The target was the acyl carrier protein of Paenibacillus chitinolyticus.

Target sequence: MGSEQVAAAVRDILGRIKRLDKPVEPDRNLIEYGYDSMNIMQLIVDLEIHFGIAFPEEQLLTSNFSTIDSIVSLIEAGLNK

Starting antibody Fv, numbered sequentially along each chain: VH: QVQLQQSDAELVKPGASVKISCKASGYTFNNYQMHWAKQKPEQGLEWIGYIYLSSGDTKYNEKFKGKATLTADKSSSTAYMQLNSLTSEDSAVYFCKRGLVEHWGQGTTLTVSS VL: DIQMTQSPASLSVSVGETVTITCRASENIEGSIAWYQQKQGKSPQLLVYAASTLADGVPSRFSGSGSGTQYSLKINSLQSEDFGSYYCQHLISSPRTFGGGTRLEIK

Predicted complex (target, then binder):
Amino acid sequence: MGSEQVAAAVRDILGRIKRLDKPVEPDRNLIEYGYDSMNIMQLIVDLEIHFGIAFPEEQLLTSNFSTIDSIVSLIEAGLNK
Amino acid sequence: QVQLQQSDAELVKPGASVKISCKASGYTFNNYQMHWAKQKPEQGLEWIGYIYLSSGDTKYNEKFKGKATLTADKSSSTAYMQLNSLTSEDSAVYFCKRGLVEHWGQGTTLTVSS
Amino acid sequence: DIQMTQSPASLSVSVGETVTITCRASENIEGSIAWYQQKQGKSPQLLVYAASTLADGVPSRFSGSGSGTQYSLKINSLQSEDFGSYYCQHLISSPRTFGGGTRLEIK
């Protein structure tokens, strides 16, 4: 699965968690779009289910899921293990 | 759909060791954690630890270090928990669970009896 | 280690009543909490994660809420199939401790 396909799935999941007025820029912090810590926890669980992966415990900080770019990188690392 | 099948109930004597298995099916190749929990009647659930099936890396609740040893065989998608130096306090139902929140195995009842 | 204090330990209620179960974490868990239902002789099943997100297939009479250190599971208009035990669990770090449980019994 390529990075563009991963990013598309991430955007779809983000949109299901919270209605958005504009697309999320890939390097902008999700906090700027109104995602709070509970939204990020939901995102983490939903990503694990969707991609069939488990994020290492040291990565389960909300700061590690702050941008689409960082989320895509974490997913790609999990898929390649 | 992910299914977790645990090994059958065990009846063992104090001082023995036992190895409980948890086989995952319906999703065969990923990097996920298998968690384990203990449930004694009327004492609720206790988290034991987890293992990454792909790497074998583990994390333990300090309470269970030395009591429990978690291993995995990634080729068969099977996680194992060995319990050592058994006492009556180890009599419980033991569950495996995949990932953060779901899926749970059916439980394995361990009875330690003299 | 983060302790989860769950209350009440047991509750006798009638079908149709509204029930609230609470968990207090010893430190901020940032909504990283799950709620499970366990029927007699069965394994736990997920009801709610991320404090307020219902798991797929869970009836809408269940709801989760809270933030920081205080969290609740609410069951509106209790049904006969809702009797059993309920547990919270925090997911923020190891050890991922459970609350002591709540046994929900028919009155």

All structures and changes in binding described here were computed, and none was measured in the laboratory.

The predicted effect of light-chain I92F on binding was detrimental. Ile92, in CDR-L3, had no persistent contact with the target, and with phenylalanine in its place the complex could not be modelled reliably. The contacts offered no explanation, and the starting design remained the template for further substitutions.

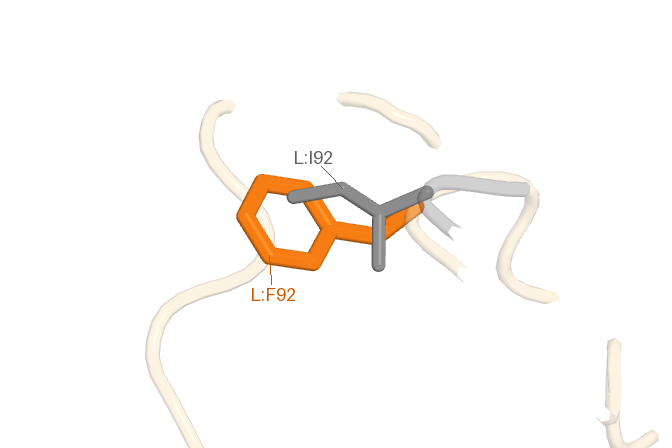
Light-chain I92F, with the old side chain in gray and the new one in orange; target residues, blue in the close-ups, lie too far away to be drawn here. The close-ups each come from a single predicted structure, whose polar contacts are dashed; the text goes by what most predictions agree on, which may be fewer bonds.

Heavy-chain N31S+Y52E was computed to destabilize the complex severely. In the template, Asn31 of CDR-H1 formed a backbone-to-backbone hydrogen bond with target Ala54 and rested against target Lys81. Tyr52 of CDR-H2 lay over the target's Ala54 and Pro56 and hydrogen-bonded to its backbone at Phe55. The variant gave no dependable structure. Replacing an aromatic ring with a carboxylate beside this largely nonpolar loop was plausibly costly, although the effects of the two substitutions could not be separated.

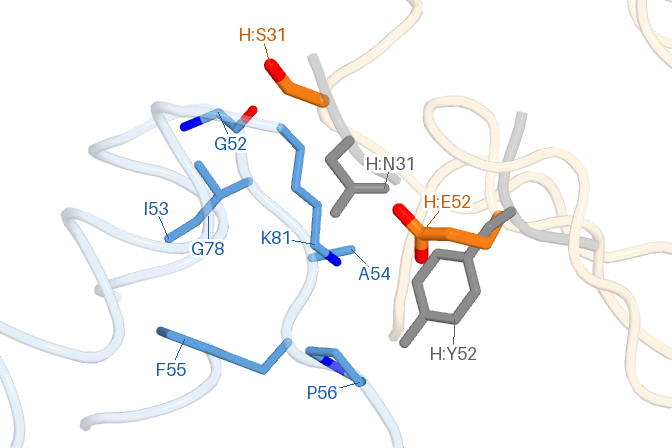
Heavy-chain N31S+Y52E beside target residues Gly52 through Pro56, Gly78 and Lys81.

Heavy-chain Q33I, compared with the template, was predicted to reduce affinity sharply. Gln33 of CDR-H1 only grazed the target's Ala54, Phe55 and Glu57, and the placement of the isoleucine variant was uncertain. Such marginal contacts did not account for so large a loss.

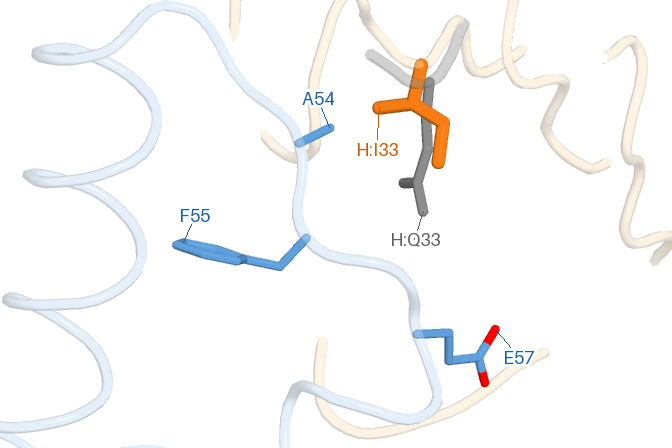
Heavy-chain Q33I, superimposed on the template's pose, with target Ala54, Phe55 and Glu57.

Carrying light-chain A51S+S94K, the antibody was expected to attach less firmly. Ala51 of CDR-L2 had rested against target Met38, which the serine scarcely reached. Ser94 of CDR-L3 had hydrogen-bonded to target Glu57 through both backbone and side chain, whereas the lysine merely lay against that glutamate, forming no salt bridge despite its complementary charge.

The antibody also shifted on the target. Heavy-chain Tyr32 and Gln33 gained packing against target Ala54 and Glu57, respectively, and heavy-chain Tyr52 found a hydrogen bond to target Glu58. However, the hydrogen bonds from heavy-chain Asn31 to target Ala54 and from heavy-chain Tyr50 to target Glu57 disappeared, as did the contact of light-chain Ala50 with target Met41. The lost hydrogen bonds probably outweighed the gains, but neither substitution was examined alone.

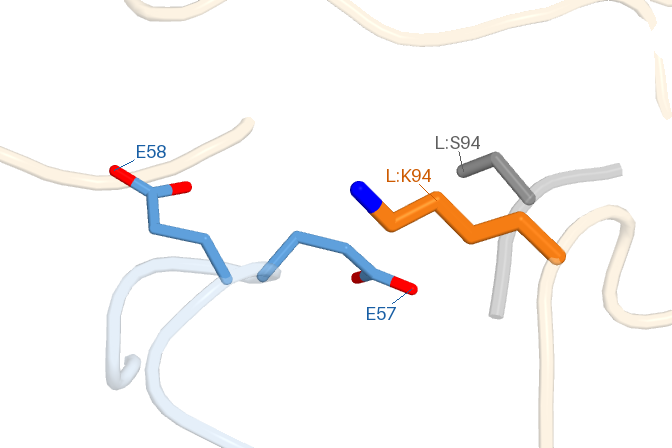
Light-chain S94K with target Glu57 and Glu58.

With heavy-chain Y50I, binding was predicted to be much poorer. Tyr50 of CDR-H2 had formed a hydrogen bond with target Glu57, and no trustworthy arrangement emerged for the variant. Isoleucine is shorter and has no hydroxyl, which suggested that the target's carboxylate needed a donor with the reach of tyrosine.

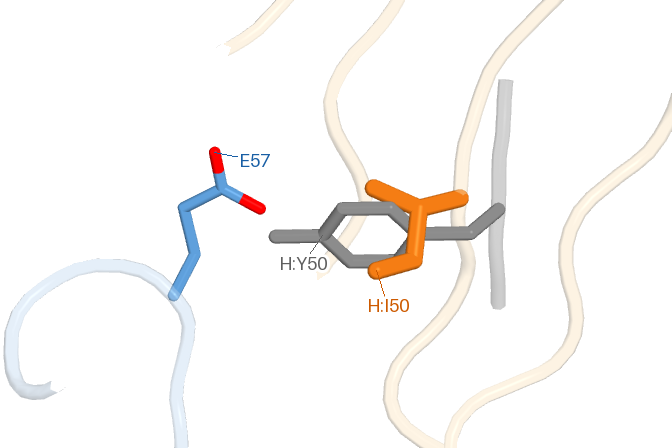
Heavy-chain Y50I with target Glu57.

Relative to the template, light-chain S32G made the antibody a better predicted binder. Ser32 of CDR-L1 had sat against target Met41, while glycine retained only a glancing contact. The gain therefore came with less direct contact. Removing a polar side chain beside the methionine may have relieved crowding or allowed the loop to adjust. This variant became the template.

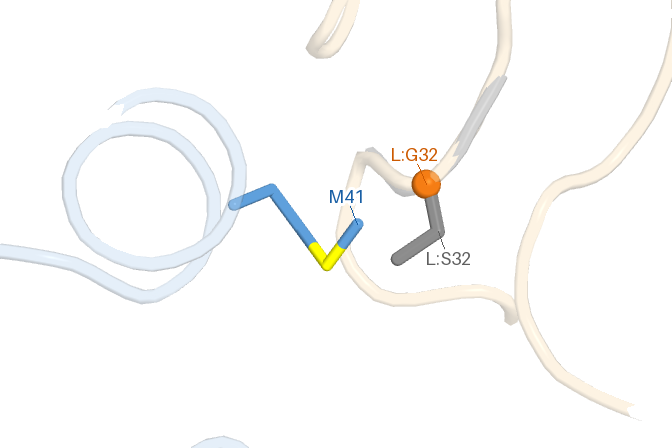
Light-chain S32G with target Met41.

The computed effect of heavy-chain N31L on binding was strongly detrimental. Leucine preserved the main-chain hydrogen bond to target Ala54 but lost the asparagine's contact with target Lys81. A small polar amide appeared better suited than a branched hydrocarbon to the surroundings of this charged terminal residue.

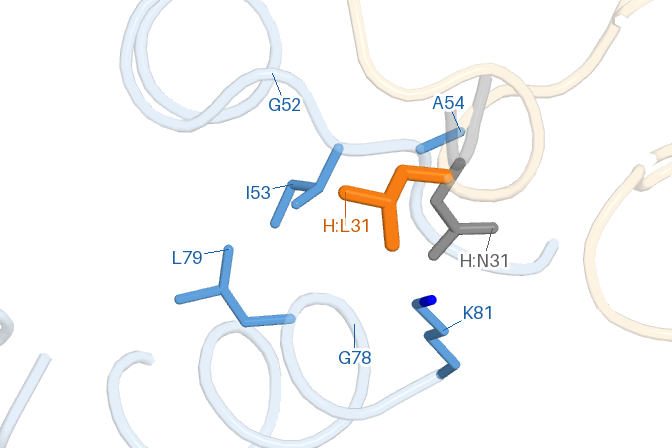
Heavy-chain N31L among target Gly52, Ile53, Ala54, Gly78, Leu79 and Lys81.

Heavy-chain L100W greatly destabilized the modelled complex. Leu100 of CDR-H3 had lain against Glu48 on a target helix, and the tryptophan variant could not be positioned with any certainty. The rigid indole was probably too large for the space that leucine occupied.

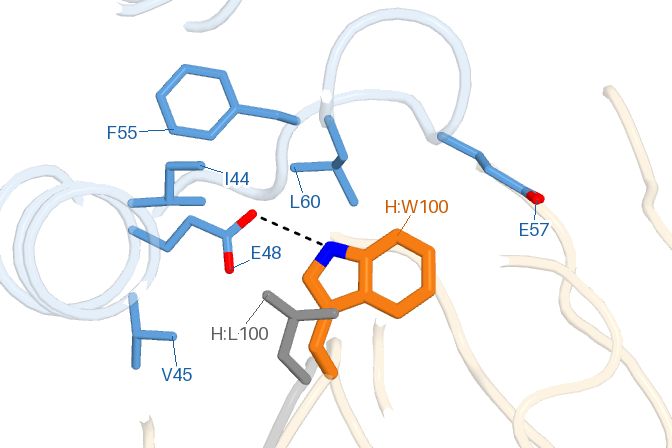
Heavy-chain L100W with target Ile44, Val45, Glu48, Phe55, Glu57 and Leu60.

Heavy-chain L100Y, compared with the template, was predicted to reduce affinity substantially. Tyrosine could in principle have offered a hydrogen bond to target Glu48, the leucine's neighbor, but again no reliable structure resulted. Together, the two aromatic substitutions suggested that this site was intolerant of broad, flat side chains.

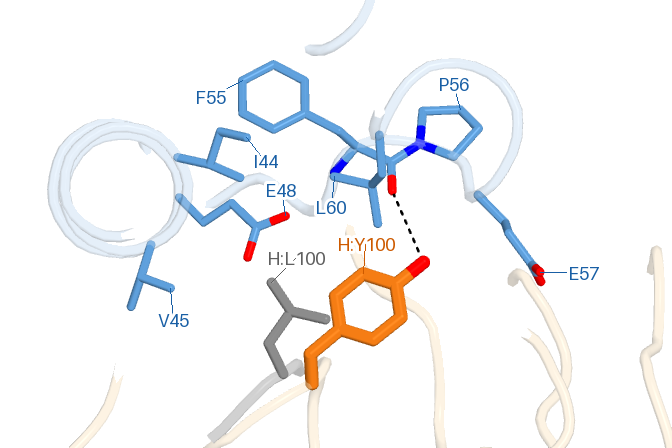
Heavy-chain L100Y with target Ile44, Val45, Glu48, Phe55 through Glu57, and Leu60.

Carrying heavy-chain N31S + light-chain L91N, the antibody was expected to hold the target less firmly. Heavy-chain Ser31 kept the backbone bond to target Ala54 and exchanged the contact with target Lys81 for a hydrogen bond to the backbone of target Gly78. In CDR-L3, Leu91 had pressed against target Met41, whereas the asparagine only brushed target Leu60. Elsewhere, heavy-chain Val101 gained contact with target Val45. Loss of nonpolar cover for the methionine was a reasonable explanation, although the serine could also have contributed.

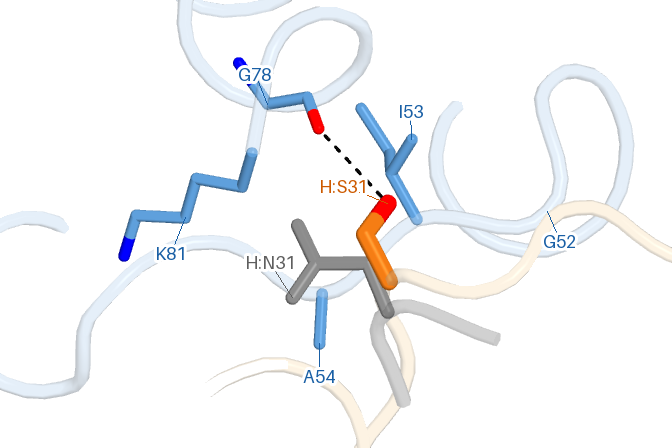
Heavy-chain N31S with target Gly52, Ile53, Ala54, Gly78 and Lys81.

With light-chain T53D, binding was computed to be far poorer. Thr53 of CDR-L2 had both hydrogen-bonded to target Gln42 and nestled against it, and the variant yielded no credible binding geometry. Aspartate lacks the hydroxyl and methyl groups of threonine, and its charge may also have been repelled by nearby target Asp46.

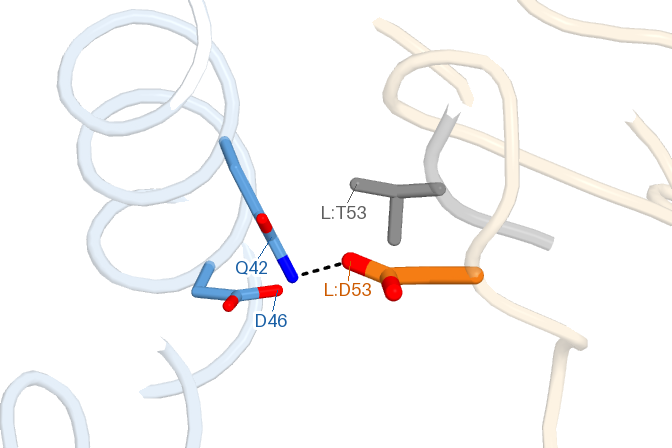
Light-chain T53D with target Gln42 and Asp46.

Relative to the template, light-chain I92F made the antibody a far better predicted binder. Where isoleucine had made no lasting contact, the phenyl ring settled against the target's Met41, Ile44, Val45 and Leu60. These residues formed a hydrophobic patch between a helix and the following loop, a natural partner for a large nonpolar side chain.

The same substitution had been unfavorable in the starting design, which differed from this template only in having serine at light-chain position 32. Glycine there may have opened the room that the ring needed to reach the patch. The variant, carrying light-chain S32G+I92F, became the template.

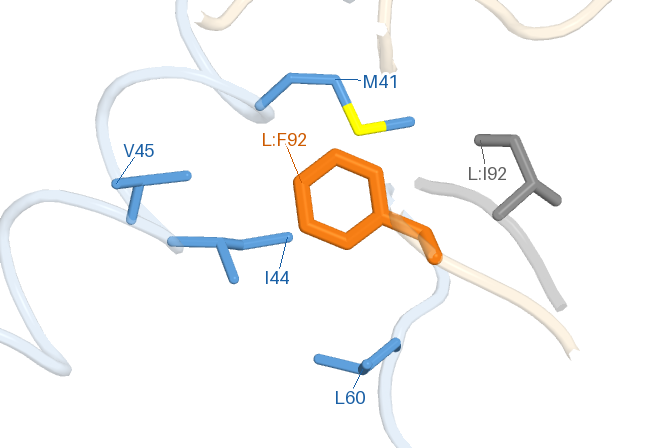
Light-chain I92F with target Met41, Ile44, Val45 and Leu60.

The effect of light-chain A50I on modelled binding was detrimental. Ala50 of CDR-L2 had contacted the target's Met41 and Gln42, and isoleucine extended this coverage to its Met38 and Val45. Light-chain Glu30 also gained contact with target Met41, but light-chain Tyr49, a framework residue, lost its packing against target Gln42. The branched side chain may have disturbed its well-placed neighbor, so that broader contact produced a poorer fit.

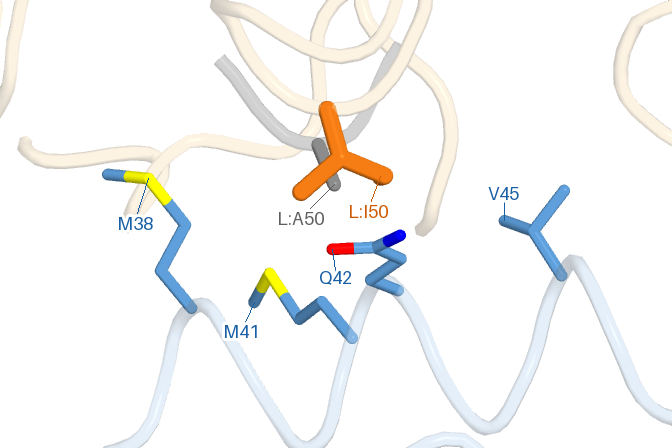
Light-chain A50I with target Met38, Met41, Gln42 and Val45.

Heavy-chain Q33W left the predicted stability of the complex essentially unchanged. In this template Gln33 lay against target Ala54, and tryptophan maintained that contact while also reaching target Leu60. The position evidently had room for an indole, but the added nonpolar contact brought no clear benefit, and the substitution was not retained.

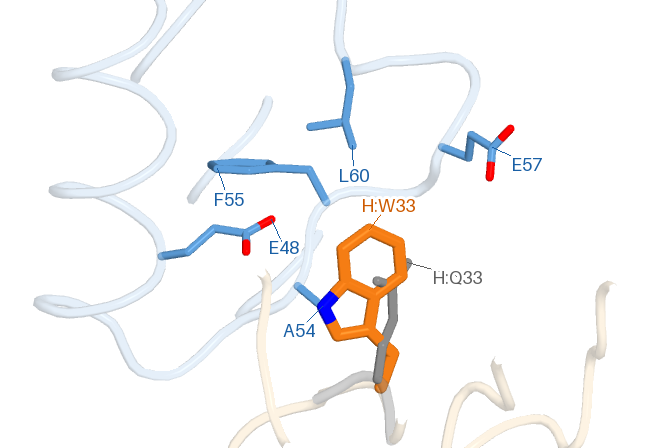
Heavy-chain Q33W with target Glu48, Ala54, Phe55, Glu57 and Leu60.

Light-chain E30D, compared with the template, was predicted to roughly preserve affinity. Glu30 of CDR-L1 had skimmed the target's Ser37, Met38, Met41 and Thr62, while the shorter aspartate settled against target Ser37. Conserving the charge at a loosely engaged position apparently mattered little, and the template kept its glutamate.

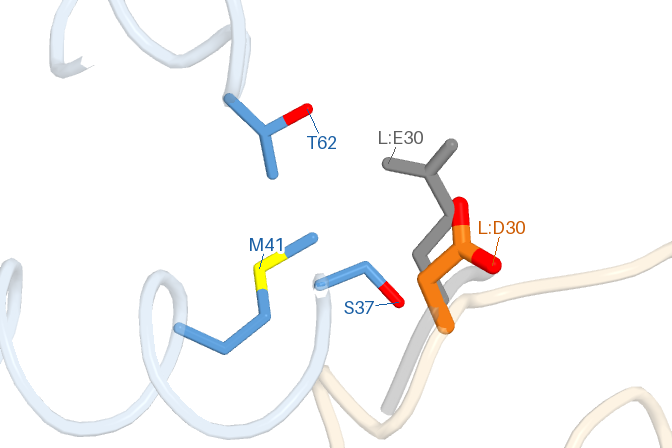
Light-chain E30D with target Ser37, Met41 and Thr62.

Carrying light-chain F92N, the antibody was expected to attach much less firmly. The ring's close fit against the target's Met41, Ile44, Val45 and Leu60 gave way to faint contacts with target Met41 and Leu60. A small polar amide could hardly cover this surface, which supported the inference that phenylalanine contributed by burying it.

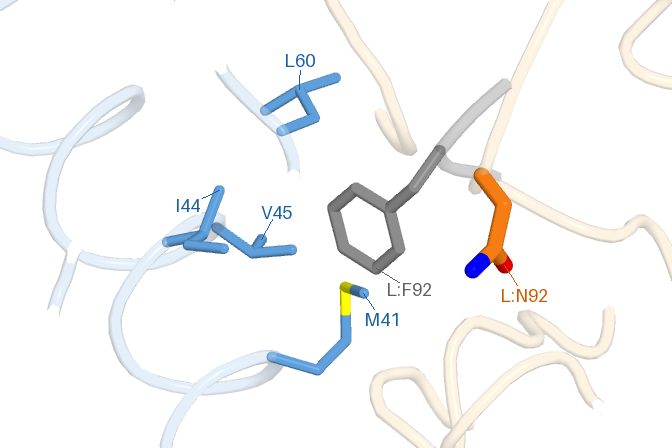
Light-chain F92N with target Met41, Ile44, Val45 and Leu60.

With heavy-chain Q33I + light-chain A51G, binding was predicted to be better. Neither position changed partners: heavy-chain Ile33 lay against target Ala54 as glutamine had, and light-chain Gly51, like the alanine in this template, only grazed target Met38. The difference appeared at heavy-chain Tyr52, which gained packing against the target's Phe55 and Pro56 and a hydrogen bond to its backbone at Glu57.

The benefit thus seemed indirect, arising from better seating of the tyrosine. Heavy-chain Q33I alone had been strongly unfavorable in the starting design, but both the template and the accompanying substitution differed here, so neither member of the pair could be credited separately. Both were carried into the template.

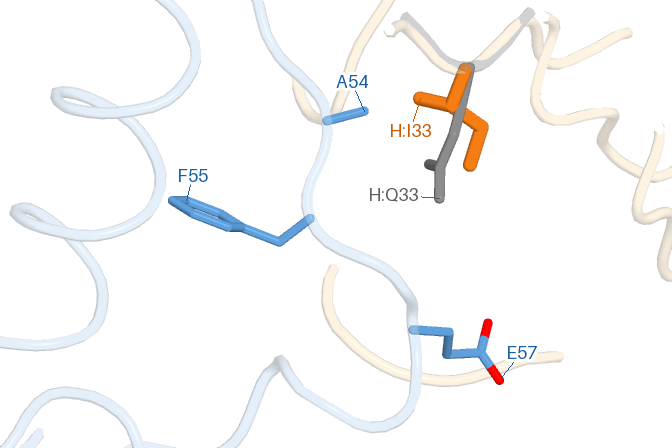
Heavy-chain Q33I with target Ala54, Phe55 and Glu57.

Relative to the template, heavy-chain V101L made the antibody a much poorer predicted binder. Val101 of CDR-H3 had scarcely reached target Val45, and leucine made full contact with it. At the same time, heavy-chain Leu100 lost its own contact with that valine, and heavy-chain Asn31 lost a hydrogen bond to the backbone of target Gly78, although heavy-chain Tyr32 gained contact with target Gly52. The longer side chain appeared to compete with its neighbor for the same surface, and it was not retained.

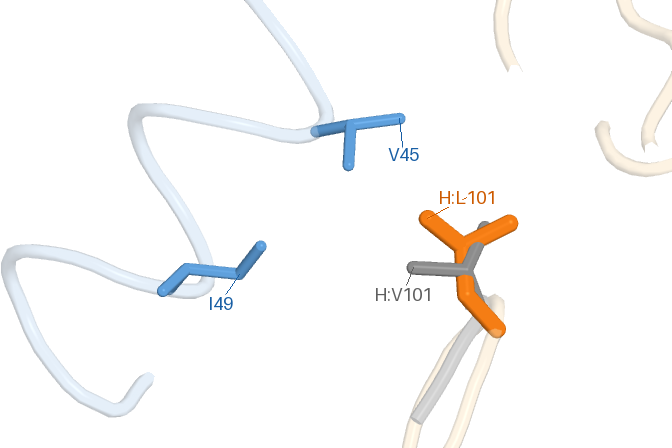
Heavy-chain V101L with target Val45 and Ile49.

The best design overall combined heavy-chain Q33I with light-chain S32G+A51G+I92F. It was predicted to bind far better than the starting antibody, and its interface was modelled with confidence.

Final sequence: VH: QVQLQQSDAELVKPGASVKISCKASGYTFNNYIMHWAKQKPEQGLEWIGYIYLSSGDTKYNEKFKGKATLTADKSSSTAYMQLNSLTSEDSAVYFCKRGLVEHWGQGTTLTVSS VL: DIQMTQSPASLSVSVGETVTITCRASENIEGGIAWYQQKQGKSPQLLVYAGSTLADGVPSRFSGSGSGTQYSLKINSLQSEDFGSYYCQHLFSSPRTFGGGTRLEIK

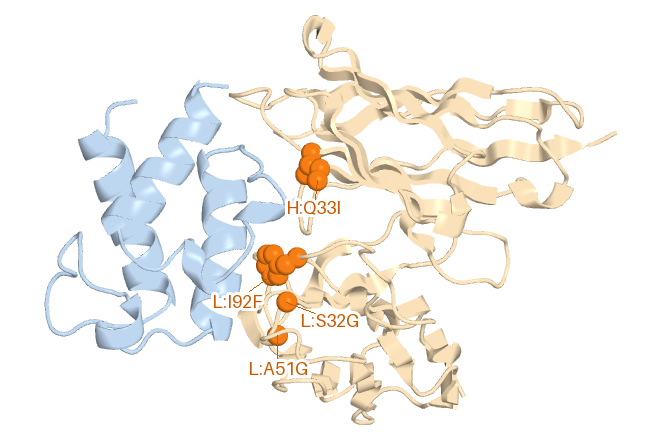
The whole final complex, with the target in pale blue, the antibody in pale orange and the side chains that differ from the start as orange spheres.

Taken together, the predictions favored a binder that covered the target's hydrophobic patch while satisfying the polar groups on either side. The patch of Met41, Ile44, Val45 and Leu60 was best served by phenylalanine at light-chain position 92, provided that glycine occupied light-chain position 32. Along the same target helix, light-chain Tyr49 and Thr53 supplied hydrogen bonds to target Asp46 and Gln42, respectively, and small residues suited light-chain positions 50 and 51. Heavy-chain Leu100 provided an aliphatic side chain of moderate size against target Val45 and Glu48.

On the target's loop, the predictions favored surrounding Glu57 with hydroxyl donors, from heavy-chain Tyr50 and light-chain Ser94, and with positive charges, from heavy-chain Lys59 and light-chain Arg96. They also favored the aromatic ring of heavy-chain Tyr52 across target Ala54 through Pro56, and asparagine at heavy-chain position 31, linking target Ala54 with target Gly78 and Lys81. Light-chain position 30 accepted either acidic residue, and heavy-chain position 33 accepted nonpolar residues in the later templates.

The changes to avoid, by these predictions, were aromatic rings at heavy-chain position 100, added bulk at heavy-chain position 101 or light-chain position 50, and aliphatic replacements for heavy-chain Asn31 or Tyr50. An acidic residue at light-chain position 53 and a small polar one at light-chain position 92 were likewise disfavored. Where a larger side chain won new contacts at a neighbor's expense, predicted binding suffered.